Student: What surface does this binder cover?

Tutor: A broad, largely hydrophobic patch of helices, strands and loops, dotted with acidic side chains, on an unannotated protein from a freshwater metagenome. The structures and the direction of every binding change are computed, with no measurement to confirm them.

Student: Here is the target: MSEIVNLKHGKLIGIKTSVFTIFNQEKYDPRAIPGAWQEFFAKASGTNLTNTKIFYGASIPSMSMDTPMDYFAGAIVDENTQVPDGFESVEIPEGNYLCHIHVGPITDIAGSYEKTYMEILPSSGKEMRPAPHLEIYNSELNPMDEKYEMTIAVPIL

And the starting design, a 67-residue minibinder: MKKITFKDAMQLLASPAPLFIHFYEIREKLKEKGLSTEEADKKIREKFRKILEEQKEELEEKIEEKQ

The two are predicted to dock like this:
């Protein structure tokens, strides 16, 4: 299931890590993103950041595949929310997104990413805009359930 | 049915997003080397799928260890 959605401006508070693509295999570290989520949940315990059921991964495009990109693991909060010590924030600009819903166990999301970026987006005729790419998770769902859902949101013009 | 919490799953998941965000740049580099768009996309799909299948197996093993 995919559609074009306008998302309002958001403030994401979370843990930032740097990630190289897998094509730079010497620098690629598959522990970077899981590590950011581990740190997020460890430090967010007792904060208002976990008062939501919805969590966001945000990948900030870099200048090229040869440079690292920033990834944020966190939650969207009200603009007025103070950033707690040990966290960083990033603004998610208002704009259009091509959204694709992954349905199935979280271990299968790679196929949905391939479909989104290499099939759906090219067929849509839309161009990406320079903004964070989003992974939107509902924490109430069992990630290994055949009915598990998460949203892949690609920023488009 | 295997059960893990969202929190546990995210601490194990290497999101594939970074592979795909630069997809168009990778395609253009391959085309500069003489491949057609179709040839470039096929090569990218093959490389990504091989890597992601290995990561899926590792993730499934780690989830099993938490049971």
């Amino acid at each position: 299931m995919s559609e074009i959605v306008n998302l309002k401006h958001g403030k994401l508070i979370g843990i930032k890590t740097s990630v190289f693509t897998i094509f730079n295999q010497e620098k690629y570290d598959p522990r970077a993103i899981p590590g950011a989520w581990q740190e997020f949940f460890a430090k967010a315990s007792g904060t208002n950041l976990t008062n939501t059921k919805i969590f966001y991964g945000a990948s900030i495009p870099s200048m090229s595949m040869d440079t690292p990109m920033d990834y944020f693991a966190g939650a969207i909060v009200d603009e007025n929310t103070q950033v707690p010590d040990g966290f960083e924030s990033v603004e998610i600009p208002e704009g259009n997104y091509l959204c694709h819903i992954h349905v199935g166990p979280i271990t299968d999301i790679a196929g949905s990413y391939e479909k989104t970026y290499m099939e759906i987006l090219p067929s849509s005729g839309k161009e990406m805009r320079p903004a964070p790419h989003l992974e939107i998770y509902n924490s109430e769902l069992n990630p290994m359930d055949e009915k598990y859902e998460m949203t892949i949101a690609v920023p488009i013009l | 049915m295997k059960k893990i919490t969202f929190k546990d799953a995210m601490q194990l998941l290497a999101s594939p997003a970074p592979l795909f965000i630069h997809f168009y740049e990778i395609r253009e580099k391959l085309k500069e080397k003489g491949l057609s768009t179709e040839e470039a996309d096929k090569k990218i799909r093959e490389k990504f799928r091989k890597i992601l299948e290995e990561q899926k197996e590792e993730l499934e093993e780690k989830i099993e260890e938490k049971q």

Each variant builds on the running best, initially this design. What do K7Q and M10K do?

Tutor: Predicted affinity falls. Binder position 7 touches target F41 either way. Binder M10 lies against target W37 and Y137, and lysine stays there, adding a salt bridge to target E135 and a hydrogen bond to Y137. Burying a charge among aromatic rings may cost more than those bonds repay, though neither substitution is tested alone.

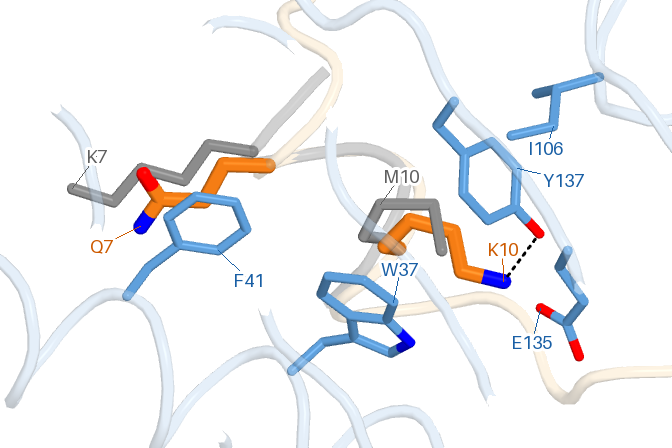
M10K and K7Q, with old side chains gray, new ones orange, and target W37, F41, I106, E135 and Y137 blue. Throughout, dashed lines are the polar contacts of just the one model drawn; the text goes by what most predictions agree on, which may be fewer bonds.

Student: What about K2R with I63T?

Tutor: The pair is predicted to be harmless, but no improvement, so it is not kept. Both original residues touch target M144 and neither replacement finds a steady partner, suggesting those contacts are dispensable.

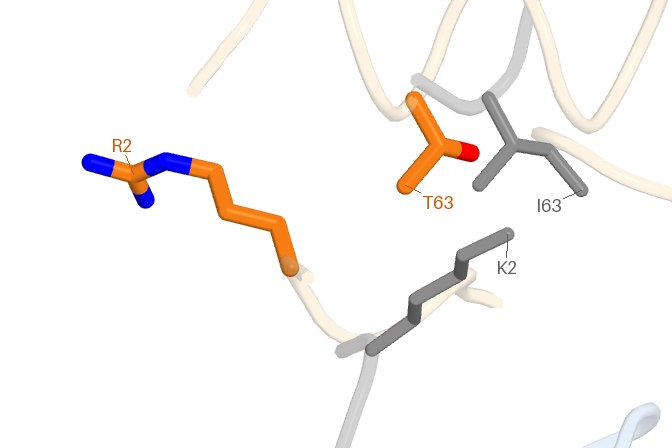
K2R and I63T, with the old binder laid onto the new pose and no target residue near enough to draw.

Student: And E25Y with F48W?

Tutor: Predicted affinity hardly moves. In the binder's second helix, position 25 trades target S64 and M65, including a hydrogen bond to the M65 backbone, for S62 and M63. In its third helix, position 48 shifts from target F23 to E114. The larger rings seem merely to exchange contacts.

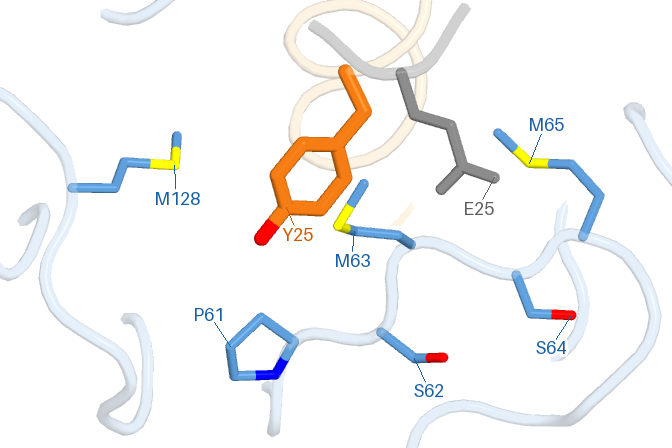
E25Y with target P61, S62, M63, S64, M65 and M128.

Student: How do F6Y and K56Y fare?

Tutor: This variant is less likely to bind, by the model. F6, in the binder's first helix, nestles among target F41, F55, Y137 and S139. Tyrosine keeps Y137 but moves toward target I106 and Y148, perhaps because its hydroxyl suits the greasy site poorly. K56Y also removes a salt bridge to target D108, so either could be responsible.

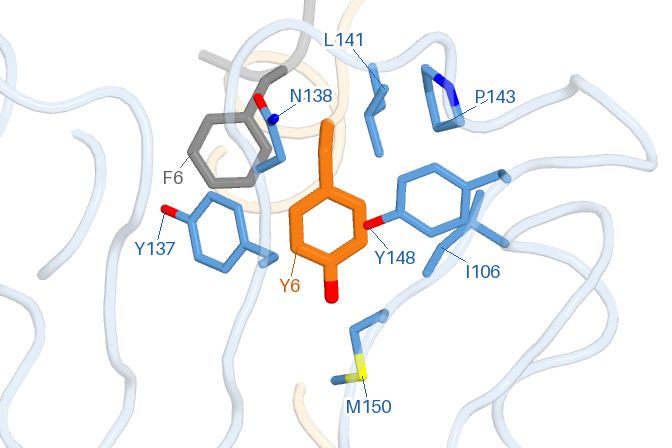
F6Y with target residues including I106, Y137, L141 and Y148.

Student: What does R45I do?

Tutor: It is predicted to be harmful. From the binder's third helix, R45 forms a salt bridge with target E114 and leans on M118. Isoleucine only touches E114, probably lacking both the charge to pair with it and the reach for M118.

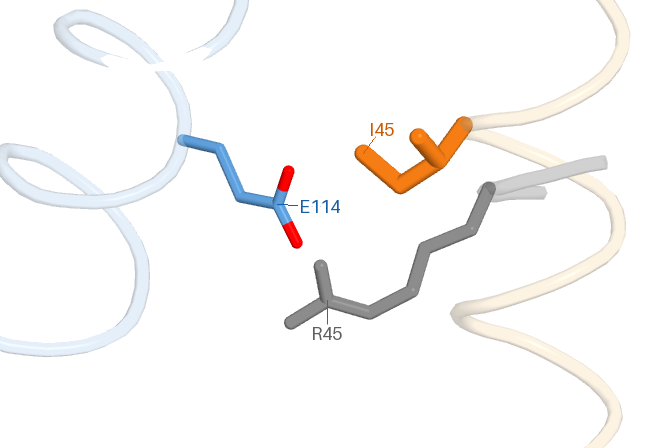
R45I with target E114, the old binder laid onto the new pose.

Student: And next door, I44V?

Tutor: Predicted affinity stays about level. Valine is one carbon smaller but still meets target M118, so the trim appears tolerated. The starting design remains the running best.

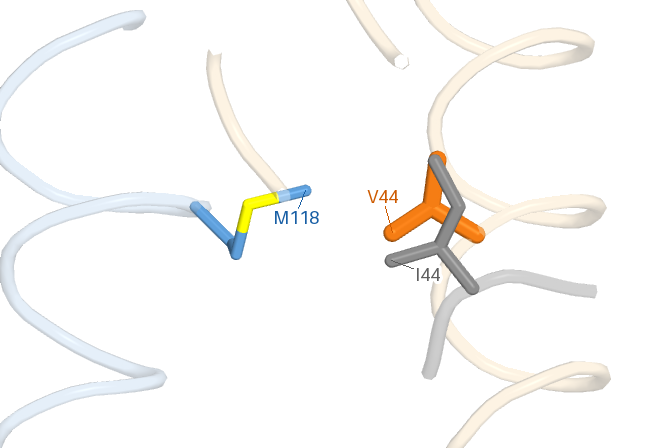
I44V with target M118.

Student: What happens with P16F?

Tutor: Predicted affinity falls sharply. P16, in the loop before the binder's second helix, fits against target I109, A110 and Y113. Phenylalanine loses I109, and nearby binder L13 and A14 lose target I106 and P30, respectively. Proline's compact, rigid ring probably shapes this loop in a way a bulky aromatic cannot.

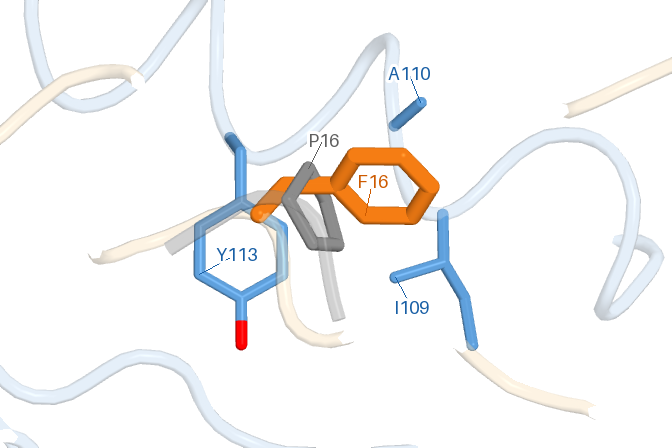
P16F with target I109, A110 and Y113.

Student: What about L52R?

Tutor: The model makes binding less likely. Both side chains reach target A110 from the binder's third helix, and no contact is lost, so the contacts don't explain it. A charge may simply sit poorly against that small nonpolar residue.

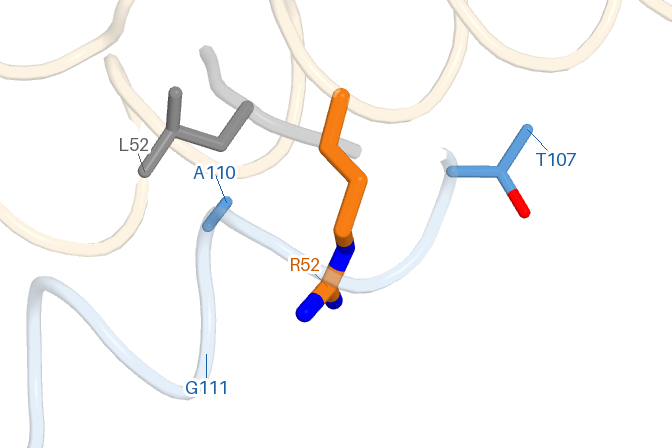
L52R with target T107, A110 and G111.

Student: And F23Y with D41E?

Tutor: Predicted affinity rises, and this variant becomes the running best. Binder position 23, in the second helix, keeps its ring on target M118, while position 41 goes from grazing M118 to having no steady partner. Elsewhere, binder P18 gains target Y28 and binder F48 gains target I22. The binder may settle slightly differently, but neither substitution can take the credit alone.

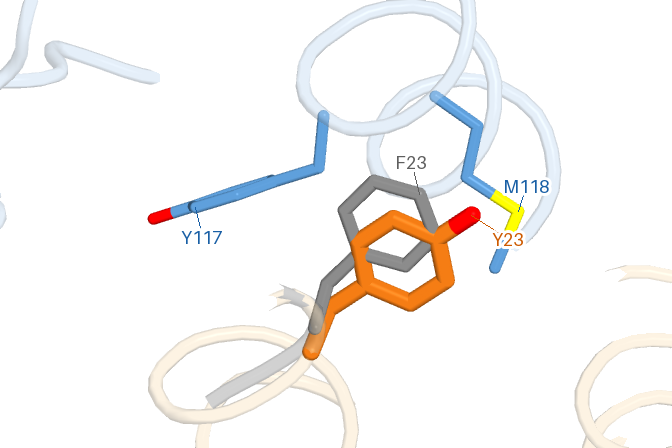
F23Y with target Y117 and M118.

Student: On that background, what does Q11G do?

Tutor: It is predicted to be neutral. Glutamine in the binder's first helix rests against target Q38, and glycine instead hydrogen bonds to Q38 through its backbone. The side chain seems to add little.

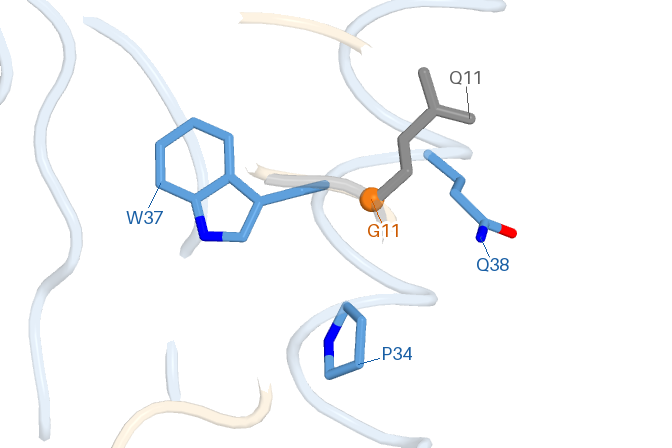
Q11G with target P34, W37 and Q38.

Student: How about K47R?

Tutor: Binding is about as likely as before, by the model. This third-helix binder position gives up contact with target F23 for hydrogen bonds to target Q25 and the I22 backbone, apparently an even trade.

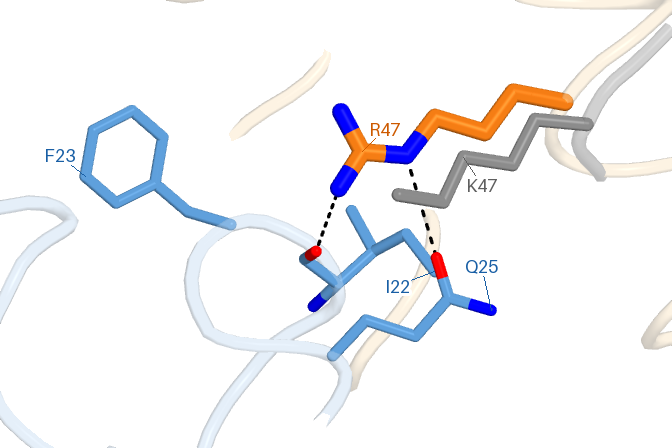
K47R with target I22, F23 and Q25.

Student: And A17E?

Tutor: Predicted affinity is essentially unchanged. Alanine, at the start of the binder's second helix, touches target Y113. Glutamate also reaches target H133 and E135 and hydrogen bonds to S59, but repulsion from E135 may cancel the gain. The running best still carries only F23Y and D41E.

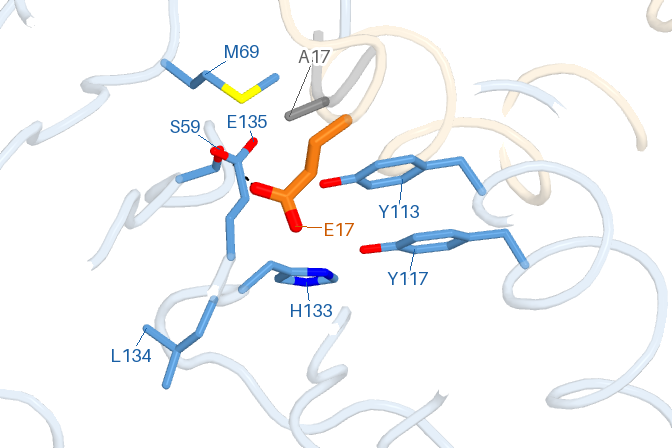
A17E with target residues including S59, Y113, H133 and E135.

Student: What comes of F20Y?

Tutor: It is predicted to be helpful and joins the running best. Either ring, on the binder's second helix, lies along target Y113, E114, Y117 and M118. Nearby, binder L19 gains target Y28 and binder I21 gains target T21, while binder I26 loses contacts. The hydroxyl may suit this partly polar stretch of target helix, though it shows no new hydrogen bond to explain the gain.

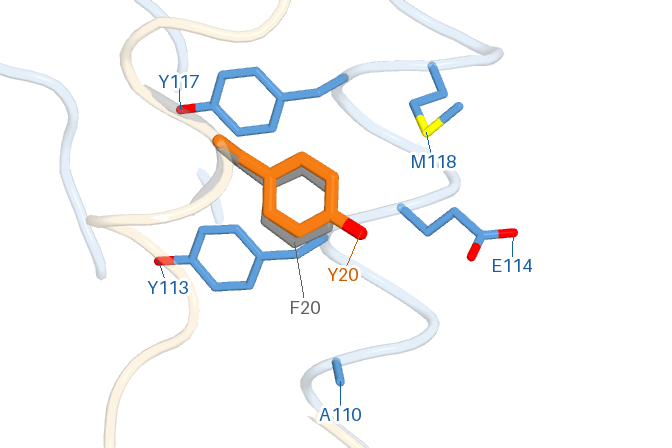
F20Y with target A110, Y113, E114, Y117 and M118.

Student: What about S15L with E60T?

Tutor: This variant is far less likely to bind, by the model. Binder loop residue S15 touches target I33 and hydrogen bonds to E135, whereas leucine keeps only I33. Binder position 60 also lets go of target T107. Leaving E135 without its partner beside a greasy side chain is a plausible cause, although the substitutions are not separated.

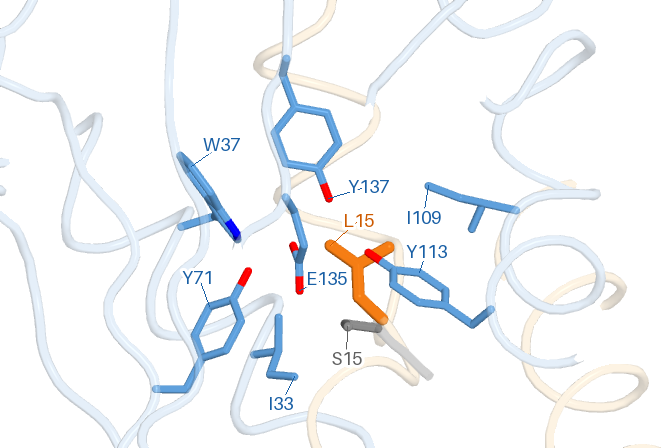
S15L with target residues including I33, W37, Y113 and E135.

Student: And E41D with L59F?

Tutor: Predicted affinity holds roughly steady, so neither is kept. The binder's restored D41 touches target M118, and its F59 keeps target T107 while adding M144. This hints that F23Y matters more than D41E in the earlier pair, unless L59F masks a loss.

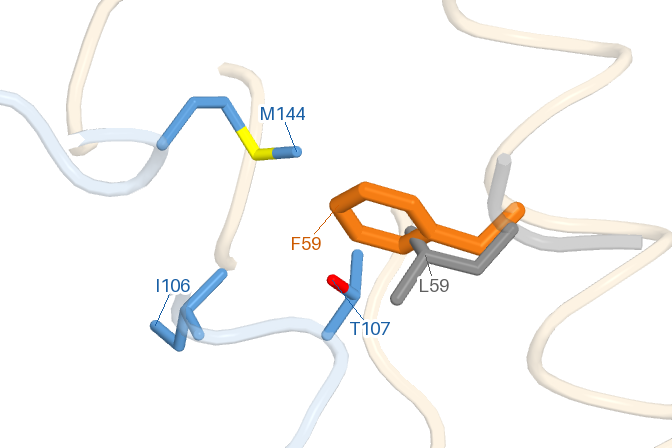
L59F with target I106, T107 and M144.

Student: How do D8E and Y24M fare?

Tutor: Together they are predicted to be harmless, without benefit. Binder position 8 has no steady target contact in either form. Y24, on the binder's second helix, spans target L121, P122 and M128, while methionine only brushes M128. That wider coverage seems optional.

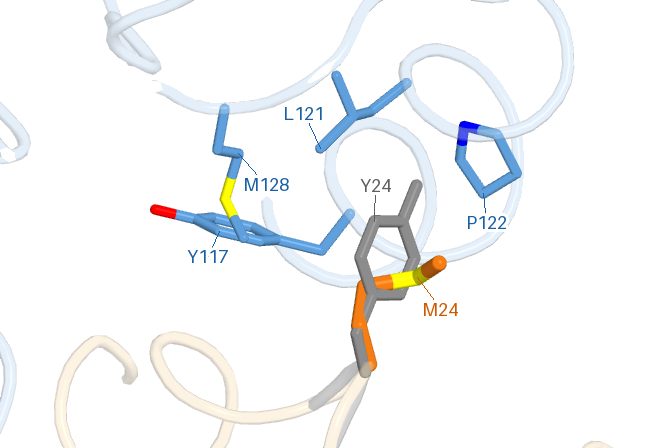
Y24M with target Y117, L121, P122 and M128.

Student: What does Y20M do?

Tutor: Predicted affinity falls steeply. Methionine retains target Y113, E114 and Y117 but loses M118. Binder P18 also loses its backbone hydrogen bond with target I22, and binder P18 and L19 both part from target Y28. Since phenylalanine and tyrosine both serve here, a broad, rigid ring probably seats this helix better than a flexible chain.

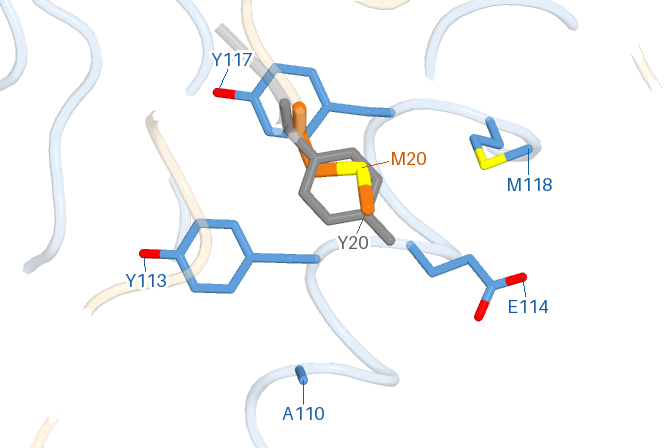
Y20M with target A110, Y113, E114, Y117 and M118.

Student: And Y24M by itself?

Tutor: The model finds binding about equally likely, and the running best stands. Methionine keeps target M128 but gives up L121 and P122, again suggesting that binder position 24 needs no ring.

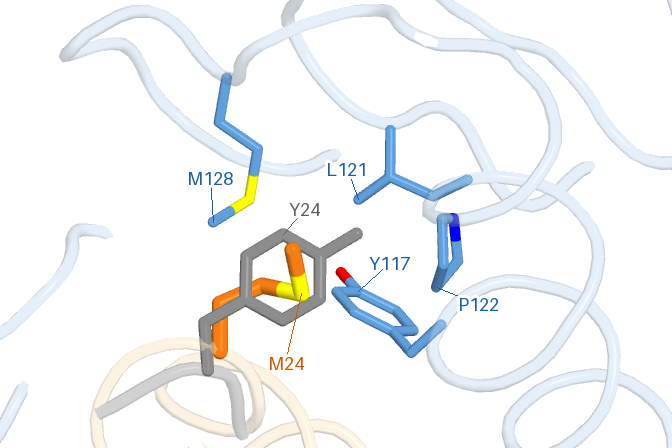
Y24M alone, with target Y117, L121, P122 and M128.

Student: Which design is best overall?

Tutor: The one carrying F20Y, F23Y and D41E. Its predicted affinity is far above the starting design's, and its interface is modelled with confidence. Its sequence is: MKKITFKDAMQLLASPAPLYIHYYEIREKLKEKGLSTEEAEKKIREKFRKILEEQKEELEEKIEEKQ

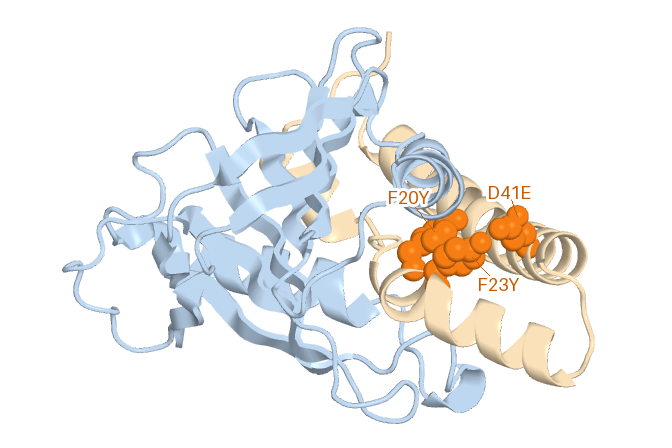
The whole final complex, with the target pale blue, the binder pale orange, and the side chains changed by F20Y, F23Y and D41E as orange spheres.

Student: So what does this target want from a binder?

Tutor: The predictions favor aromatic rings against the target helix bearing Y113, Y117 and M118: tyrosine at binder position 20 and, less certainly, at 23. In the preceding binder loop they favor compact proline at 16 and probably a small hydrogen-bond donor at 15, facing target E135. On the binder's third helix, they prefer a positive charge at 45 for target E114 and a nonpolar side chain at 52 over target A110. Paired substitutions tentatively support keeping binder F6 and M10 against the target's aromatic residues, and binder K56 beside target D108.

They disfavor losing the ring at binder position 20, crowding the loop, removing those salt bridges, and putting charges on nonpolar surfaces. Binder positions 11, 17, 24, 44 and 47 tolerate the substitutions tried, and extra contacts alone do not reliably raise predicted affinity.